User: The target is ORF12L from Cyprinid herpesvirus 3, possibly just one domain of it: MKLLVILGLGLCYLAVQAKPTRHSSCGETEYYETELQKCCQKCQPGTKFKSVCTKDSPTVCEACVAGSTYSATHNYYENCFSCDKCSGGRKVVKEQCTPTKNTVCGCQGDYEMKTVGGTNMCRKPKRS

The starting binder is a nanobody of 112 residues, numbered sequentially: EVQLVESGGGLVQAGGSLRLSCVASGIDISTHFMAWYRQPPGNERDWVATITGTFIAYADSVKGRFTVSRDNAKNTLYLQMNSLEPEDTATYYCWDNNSVIWGQGTLVTVSS

A model of the two together, with the target as the first chain:
């Protein structure tokens, strides 16, 4: 092993922007941290990623904003998802957004949710 | 001067219950992002539960058996552990994500 190869590995860790990566040796809720050479826990549902685990710290996460954003899975994404507003004709909120679960939208009255071209919309059922 | 101090660990038989406490001093934790971790003998620290100002989450292995809570008047975080199993044997640590500090840990031993 030449010193240059070792320095190359050391310089690679100097990229200081170690990002969580998917690795087959880690579990579904974990990511691989290359400088520690170990699996660390992803951020839990209801939170987003802030910084990777270190020798002295677990993954640092931030809570999603209740009523505004959510994260439904263990993750290492830097942003929570925006809650659906159920805006648009005849849509109503059936279940409120929580930090771990998106809004569930439904339709007013006898209107029914129908997917048209990848878009959900409330349509009145056809006359019998 | 800022500290988290866990207590309530001990020896308990399988199926038993314990309540752990984490008392904070030098900081007010009433709205902090707090968590419990545990370190089984010879292993790494594993996440157990999280409590924030707006939600609570649990590791799959403890859901339905463990409950995290806090008492803001006492500046204290709790972990109620029910239906304990030998696999729950570990040193339990309190973590304050906002201050980036650990407590010193409290040992829980679950015997069969």
């Amino acid at each position: 092993m030449k010193l240059l190869v070792i320095l190359g590995l050391g310089l690679c860790y100097l990229a200081v922007q170690a990002k969580p990566t998917r690795h087959s040796s880690c579990g579904e809720t974990e990511y691989y941290e290359t400088e520690l050479q170990k699996c660390c826990q992803k951020c839990q549902p209801g939170t987003k990623f802030k910084s990777v685990c270190t020798k002295d710290s677990p993954t640092v996460c931030e809570a999603c904003v209740a009523g505004s954003t959510y994260s439904a899975t263990h993750n290492y994404y830097e942003n929570c998802f925006s809650c659906d507003k159920c805006s648009g004709g005849r849509k109503v909120v059936k279940e409120q957004c929580t930090p771990t679960k998106n809004t569930v939208c439904g339709c007013q009255g006898d209107y029914e949710m129908k997917t048209v071209g990848g878009t959900n919309m409330c349509r009145k059922p056809k006359r019998s | 001067e800022v500290q988290l101090v866990e207590s309530g660990g001990g020896l308990v038989q399988a199926g038993g219950s314990l309540r752990l406490s984490c008392v904070a001093s030098g900081i007010d934790i009433s709205t902090h992002f707090m968590a419990w971790y545990r370190q089984p003998p010879g292993n790494e620290r594993d996440w157990v539960a999280t409590i924030t100002g707006t939600f609570i989450a649990y590791a799959d292995s403890v859901k339905g058996r463990f409950t995290v809570s806090r008492d803001n008047a006492k500046n204290t975080l709790y972990l109620q552990m029910n239906s304990l199993e030998p696999e729950d044997t570990a040193t339990y640590y309190c973590w304050d994500n906002n201050s980036v500090i650990w407590g010193q840990g409290t040992l829980v031993t679950v015997s069969s």

Which part of the target is the site?

Advisor: It spans target strand residues K38, Q41, T47 and V60 to A63, along with loop residues Q44 to G46, D56 to T59, H74 and T98 to T100. All structures and binding changes here are computed predictions, not observations. The starting binder cannot be placed on the target with confidence. Each candidate is built on and compared with the parent, meaning the best design so far.

User: Is the interaction likely to be reinforced by T50→Y in the binder's CDR2 together with W95→D in CDR3?

Advisor: No, it is likely undermined. One edit adds an aromatic ring, and the other trades a ring for a small acid. Neither parent nor candidate has a reliable pose, so contacts cannot explain the loss, and neither edit can be singled out.

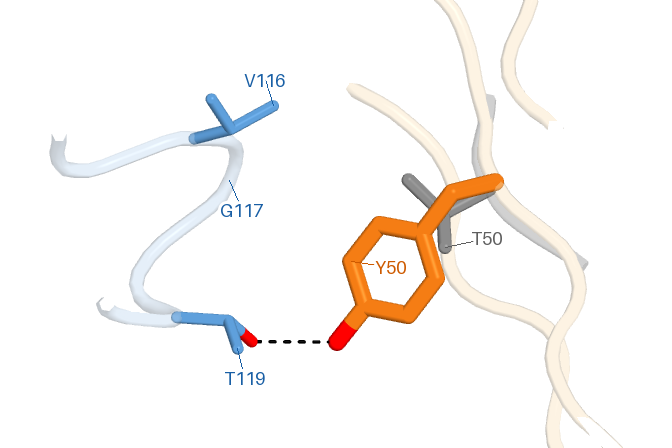
T50→Y near target V116, G117 and T119, with the old binder laid onto the new pose, the old side chain gray, the new one orange and target residues blue. Throughout, dashed lines are the polar contacts of just the one model drawn; the discussion ignores those that don't recur across predictions.

User: Is T54→V, in CDR2, expected to increase affinity?

Advisor: No, essentially no change is expected. Valine keeps threonine's branched shape and replaces its hydroxyl with a methyl. The binder's placement stays uncertain, and T54 is retained.

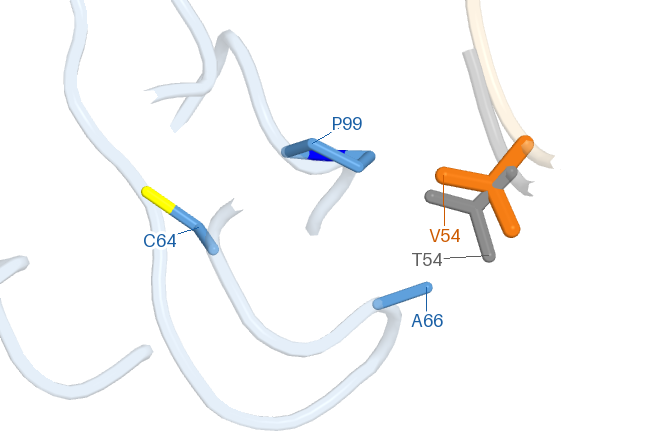
T54→V with target C64, A66 and P99.

User: True or false: making both T50→A and T54→N changes predicted binding very little.

Advisor: False; predicted binding deteriorates. Position 50 loses its hydroxyl and branch, while 54 gains an amide. With no dependable pose before or after, the cause is unclear. Both threonines stay.

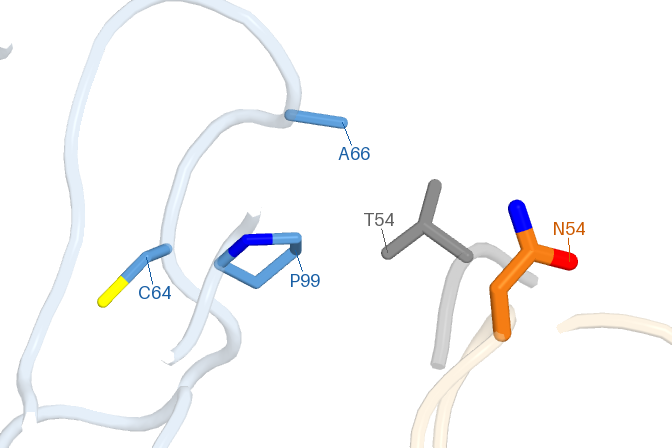
T54→N with target C64, A66 and P99.

User: Does F33→W in CDR1, paired with N97→Y in CDR3, strengthen the binder's modelled hold?

Advisor: No, modelled binding gets weaker. Both edits add aromatic bulk, but there is still no trustworthy pose to show which matters. The starting design remains the parent.

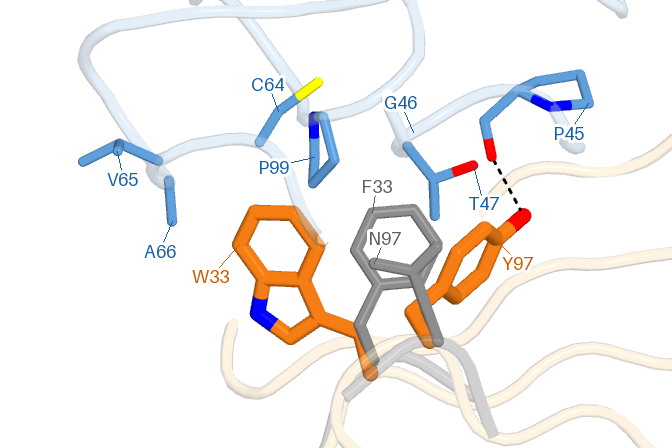
F33→W and N97→Y, the old binder laid onto the new pose, with target P45, G46, T47, C64, V65, A66 and P99.

User: Is the interaction likely to be reinforced by A57→V in CDR2?

Advisor: Yes, likely reinforced, and greatly. The alanine version has no settled placement, whereas binder V57 rests against target P45. A proline ring offers a nonpolar surface, and valine's extra methyl groups plausibly reach it well enough to anchor CDR2. This candidate becomes the parent.

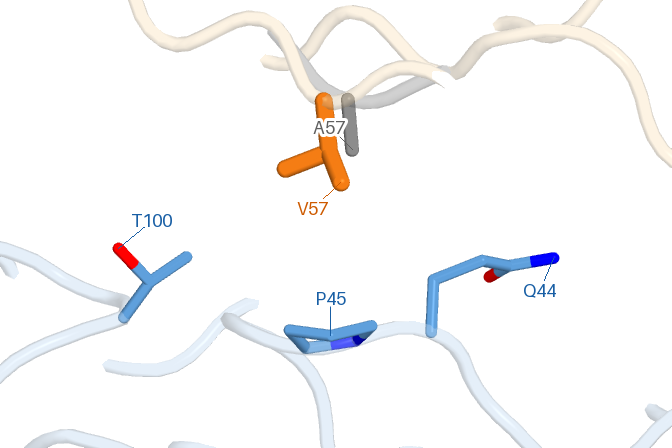
A57→V with target Q44, P45 and T100.

User: Is N97→D expected to increase affinity?

Advisor: No, a large decrease is expected. In the parent, binder N97 hydrogen-bonds to the backbone of target C61, and with aspartate the pose becomes unreliable. The two side chains are similar in size, but charged aspartate cannot donate a hydrogen bond. That suggests the amide's donor group matters, so N97 stays.

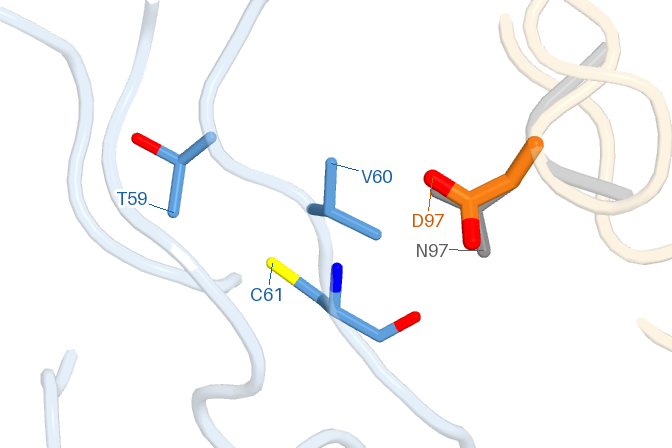
N97→D with target T59, V60 and C61.

User: True or false: F55→L, in CDR2, changes predicted binding very little.

Advisor: False; predicted binding deteriorates. Leucine lies against target G46, P99 and T100 just as phenylalanine does, and binder W47 even gains contact with target Q41. The contacts do not explain the drop, though leucine may cover this patch less well. The edit is discarded.

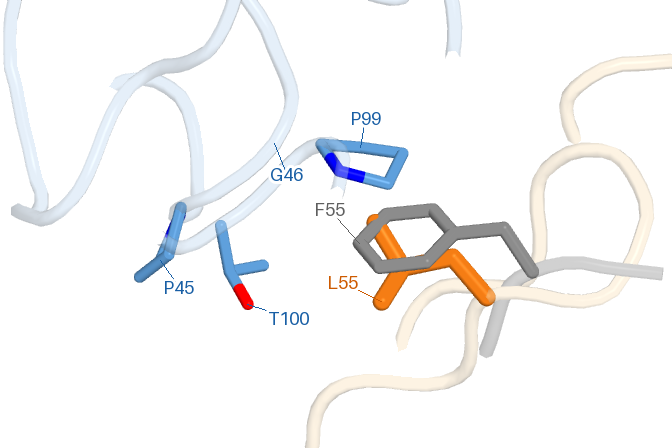
F55→L with target P45, G46, P99 and T100.

User: Does F33→Y strengthen the modelled hold?

Advisor: No, modelled binding gets much weaker. Binder F33 sits against target T47, C61, E62 and A63. Tyrosine keeps only T47 and C61, and a new contact between binder W47 and target Q41 does not compensate. The added hydroxyl may be hard to accommodate in a confined spot. The parent is unchanged.

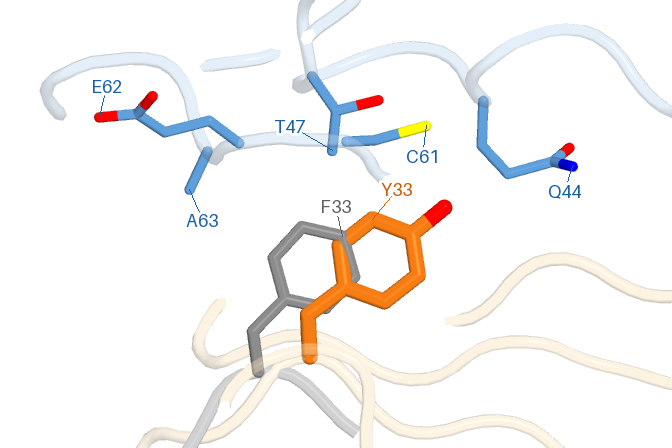
F33→Y with target Q44, T47, C61, E62 and A63.

User: Is the interaction likely to be reinforced by T50→P?

Advisor: No, it is likely undermined. Binder T50 only grazes target Q44, while P50 meets target Q41 and hydrogen-bonds to Q44 through its own backbone. The pose also shifts. Binder W47 gains a hydrogen bond to target E30, binder T52 reaches target Q44, and binder V57 reaches target H74. However, binder F33 leaves target C61 and E62, and W47 leaves Q44.

Proline's rigid ring may reseat the binder in a way that costs more than the new contacts return. T50 stays.

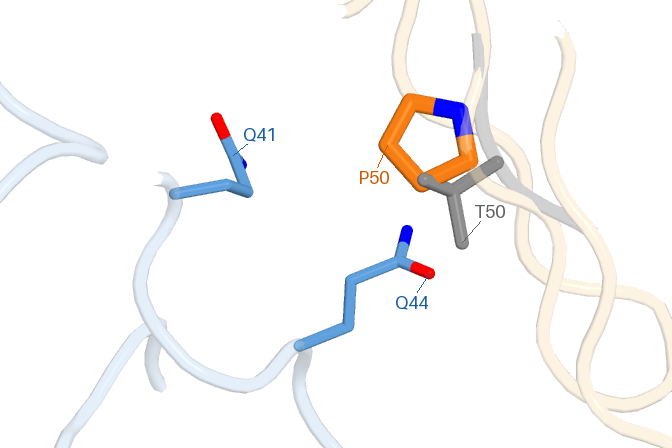
T50→P with target Q41 and Q44, the old binder laid onto the new pose.

User: Is F55→W expected to increase affinity?

Advisor: No, a decrease is expected. Tryptophan keeps target P99 and picks up T98, but gives up G46 and T100. The larger ring seems to sit differently, no longer spanning the two target loops. With leucine also losing ground, neither nonpolar substitute displaces F55.

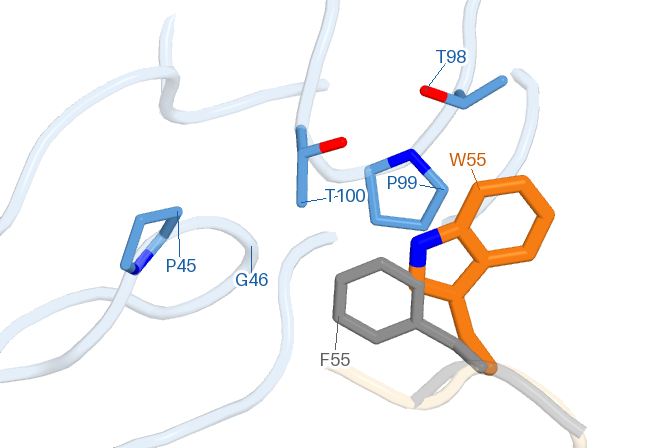
F55→W with target P45, G46, T98, P99 and T100.

User: True or false: N97→V changes predicted binding very little.

Advisor: False; predicted binding deteriorates sharply. Valine's side chain cannot make asparagine's hydrogen bond to the target C61 backbone, and the binder no longer has a clear placement. As valine is neutral, aspartate's charge is probably not the whole story here. The parent stands.

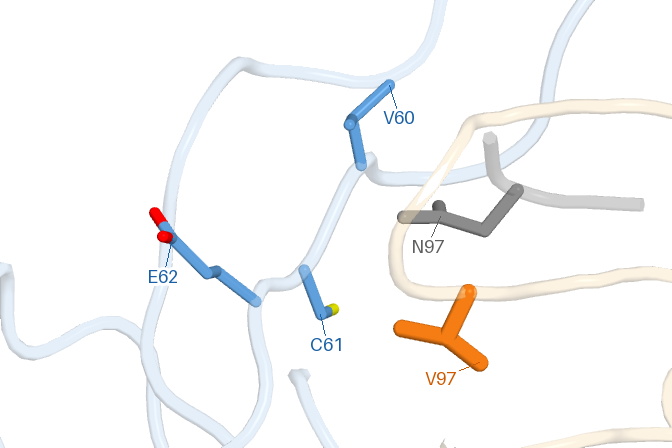
N97→V with target V60, C61 and E62.

User: Does N97→L strengthen the modelled hold?

Advisor: No, modelled binding gets far weaker, and the pose is again uncertain. Leucine roughly matches asparagine's shape but has no polar group for the target C61 backbone. Aspartate, valine and leucine all lack a side-chain donor, which points to that hydrogen bond as an anchor. N97 is kept.

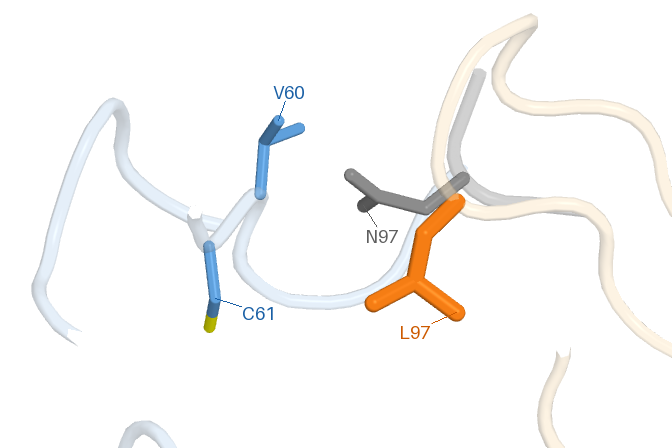
N97→L with target V60 and C61, the candidate laid onto the earlier design's pose.

User: Is the interaction likely to be reinforced by F33→L?

Advisor: Yes, likely reinforced. Leucine keeps target C61 and E62 while letting go of T47 and A63, so the gain does not come from wider contact. A smaller, flexible nonpolar side chain may settle against this strand more comfortably, which also fits the setback with tyrosine. The new parent carries L33 and V57.

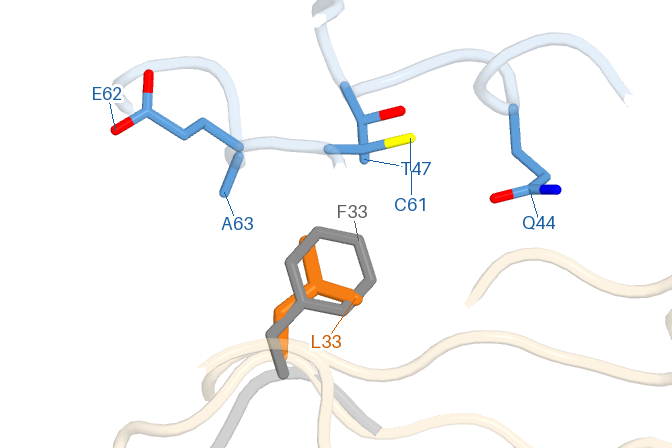
F33→L with target Q44, T47, C61, E62 and A63.

User: Are T52→V and F55→E, both in CDR2, together expected to increase affinity?

Advisor: Yes, an increase is expected. Binder T52 touches target A63, whereas V52 nestles against target G46, T47 and P99. Binder E55 leaves G46 and P99, lies along target T98 and T100, and hydrogen-bonds to both threonines and to the T100 backbone. Binder N97 also gains contact with target V60.

The edits may divide the work, with valine covering surface that phenylalanine vacates while the carboxylate accepts hydrogen bonds. Neither is tested alone, so the credit belongs to the pair. Both pass into the parent.

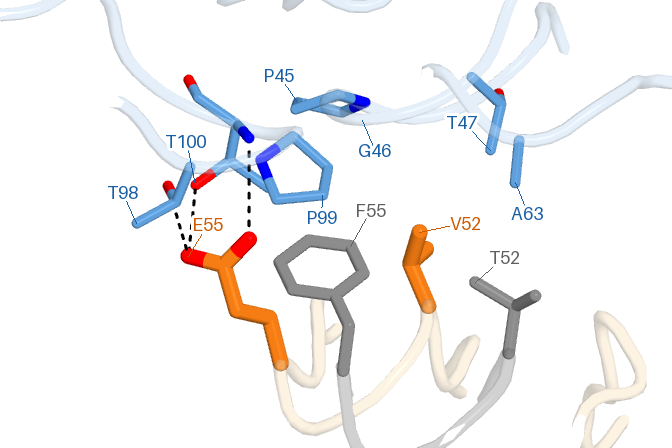
T52→V and F55→E with target P45, G46, T47, A63, T98, P99 and T100.

User: True or false: G53→V in CDR2 plus V100→T in CDR3 changes predicted binding very little.

Advisor: True, according to the prediction. Binder G53 has no consistent partner, and V53 merely brushes target P99. Binder V100 skims target S57, while its threonine replacement rests on target V60. Both positions seem peripheral, although opposing effects could cancel. Neither edit is carried forward.

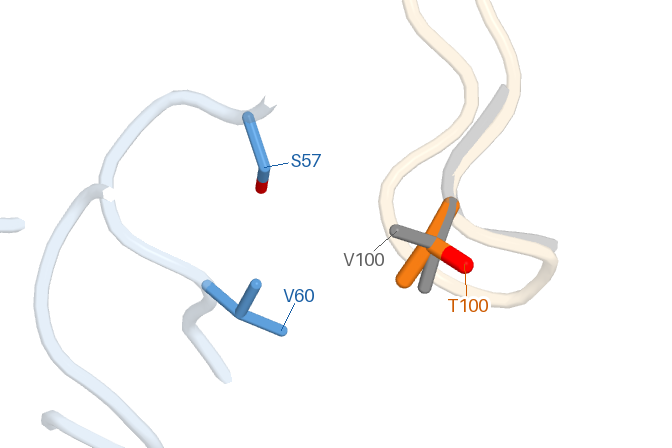
V100→T with target S57 and V60.

User: Does L33→I together with E55→D strengthen the modelled hold?

Advisor: No, modelled binding gets weaker. In this parent, binder L33 touches target T47, C61 and E62, and isoleucine swaps T47 for A63. Binder D55 loses glutamate's hydrogen bonds and makes only glancing contact with target Q44 and T100. Also gone are the salt bridge from binder E44 to target K38, the hydrogen bond from binder T50 to target Q44, and binder V52's contact with target G46.

Aspartate, one methylene shorter, may fall short of the target threonines, but isoleucine's different branching could contribute too. L33 and E55 stay.

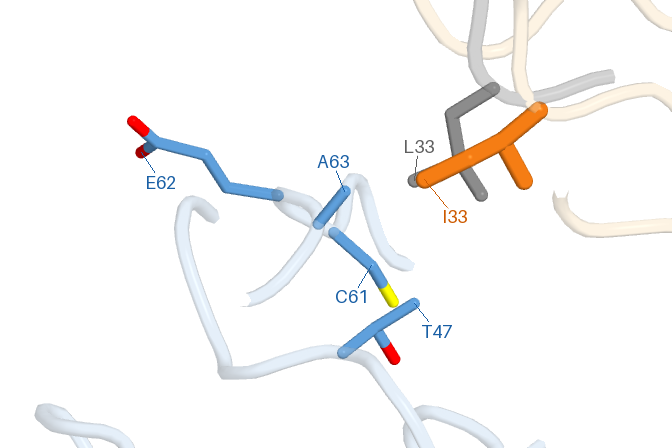
L33→I with target T47, C61, E62 and A63.

User: Is the interaction likely to be reinforced by T50→Y on its own?

Advisor: No, it is likely undermined severely. Binder T50 now both touches and hydrogen-bonds to target Q44. Tyrosine lies against target Q44 and T47 but loses the hydrogen bond. Binder L33 also parts from target C61, binder W47 from target Q41, and binder E44 from its salt bridge with target K38. The bulky ring probably pushes neighbouring contacts apart, so the edit is dropped.

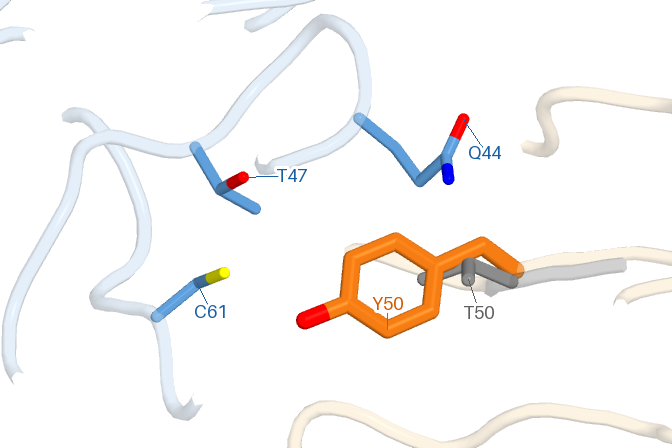
T50→Y with target Q44, T47 and C61.

User: Which design comes out best overall?

Advisor: The one carrying F33→L, T52→V, F55→E and A57→V. Its modelled interface is confident, and it is predicted to bind far better than the start. Its sequence is: EVQLVESGGGLVQAGGSLRLSCVASGIDISTHLMAWYRQPPGNERDWVATIVGTEIVYADSVKGRFTVSRDNAKNTLYLQMNSLEPEDTATYYCWDNNSVIWGQGTLVTVSS

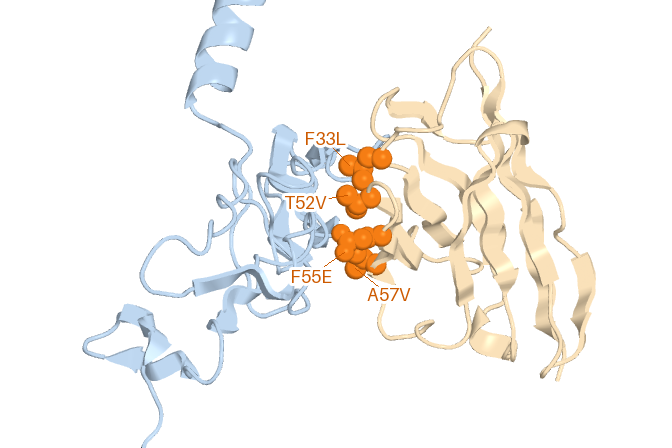
The whole final complex, with the target pale blue, the binder pale orange and side chains that differ from the start as orange spheres.

User: What does this target want from a binder?

Advisor: The predictions favor modest nonpolar side chains combined with well-placed hydrogen bonds. Binder V57 covers target Q44 and P45, and binder L33 fits against target T47, C61 and E62. Binder V52 and E55 are favored as a pair, with valine on target G46, T47 and P99 and glutamate reaching target T98 and T100. Position 97 appears to need asparagine's amide for the target C61 backbone, and position 50 a small polar threonine for target Q44.

Unedited binder residues complete the modelled interface. Y37, W95 and W102 gather around target P58, and W102 also hydrogen-bonds to the target D56 backbone. Binder W47 lies against target Q41, Q44 and H74, while binder E44 pairs with target K38.

The predictions disfavor tyrosine at binder position 33 or 50, proline at 50, leucine or tryptophan at 55, and the combination of I33 with D55. They also weigh heavily against aspartate, valine or leucine at 97, where a side chain that can donate a hydrogen bond seems to matter more than a matching shape.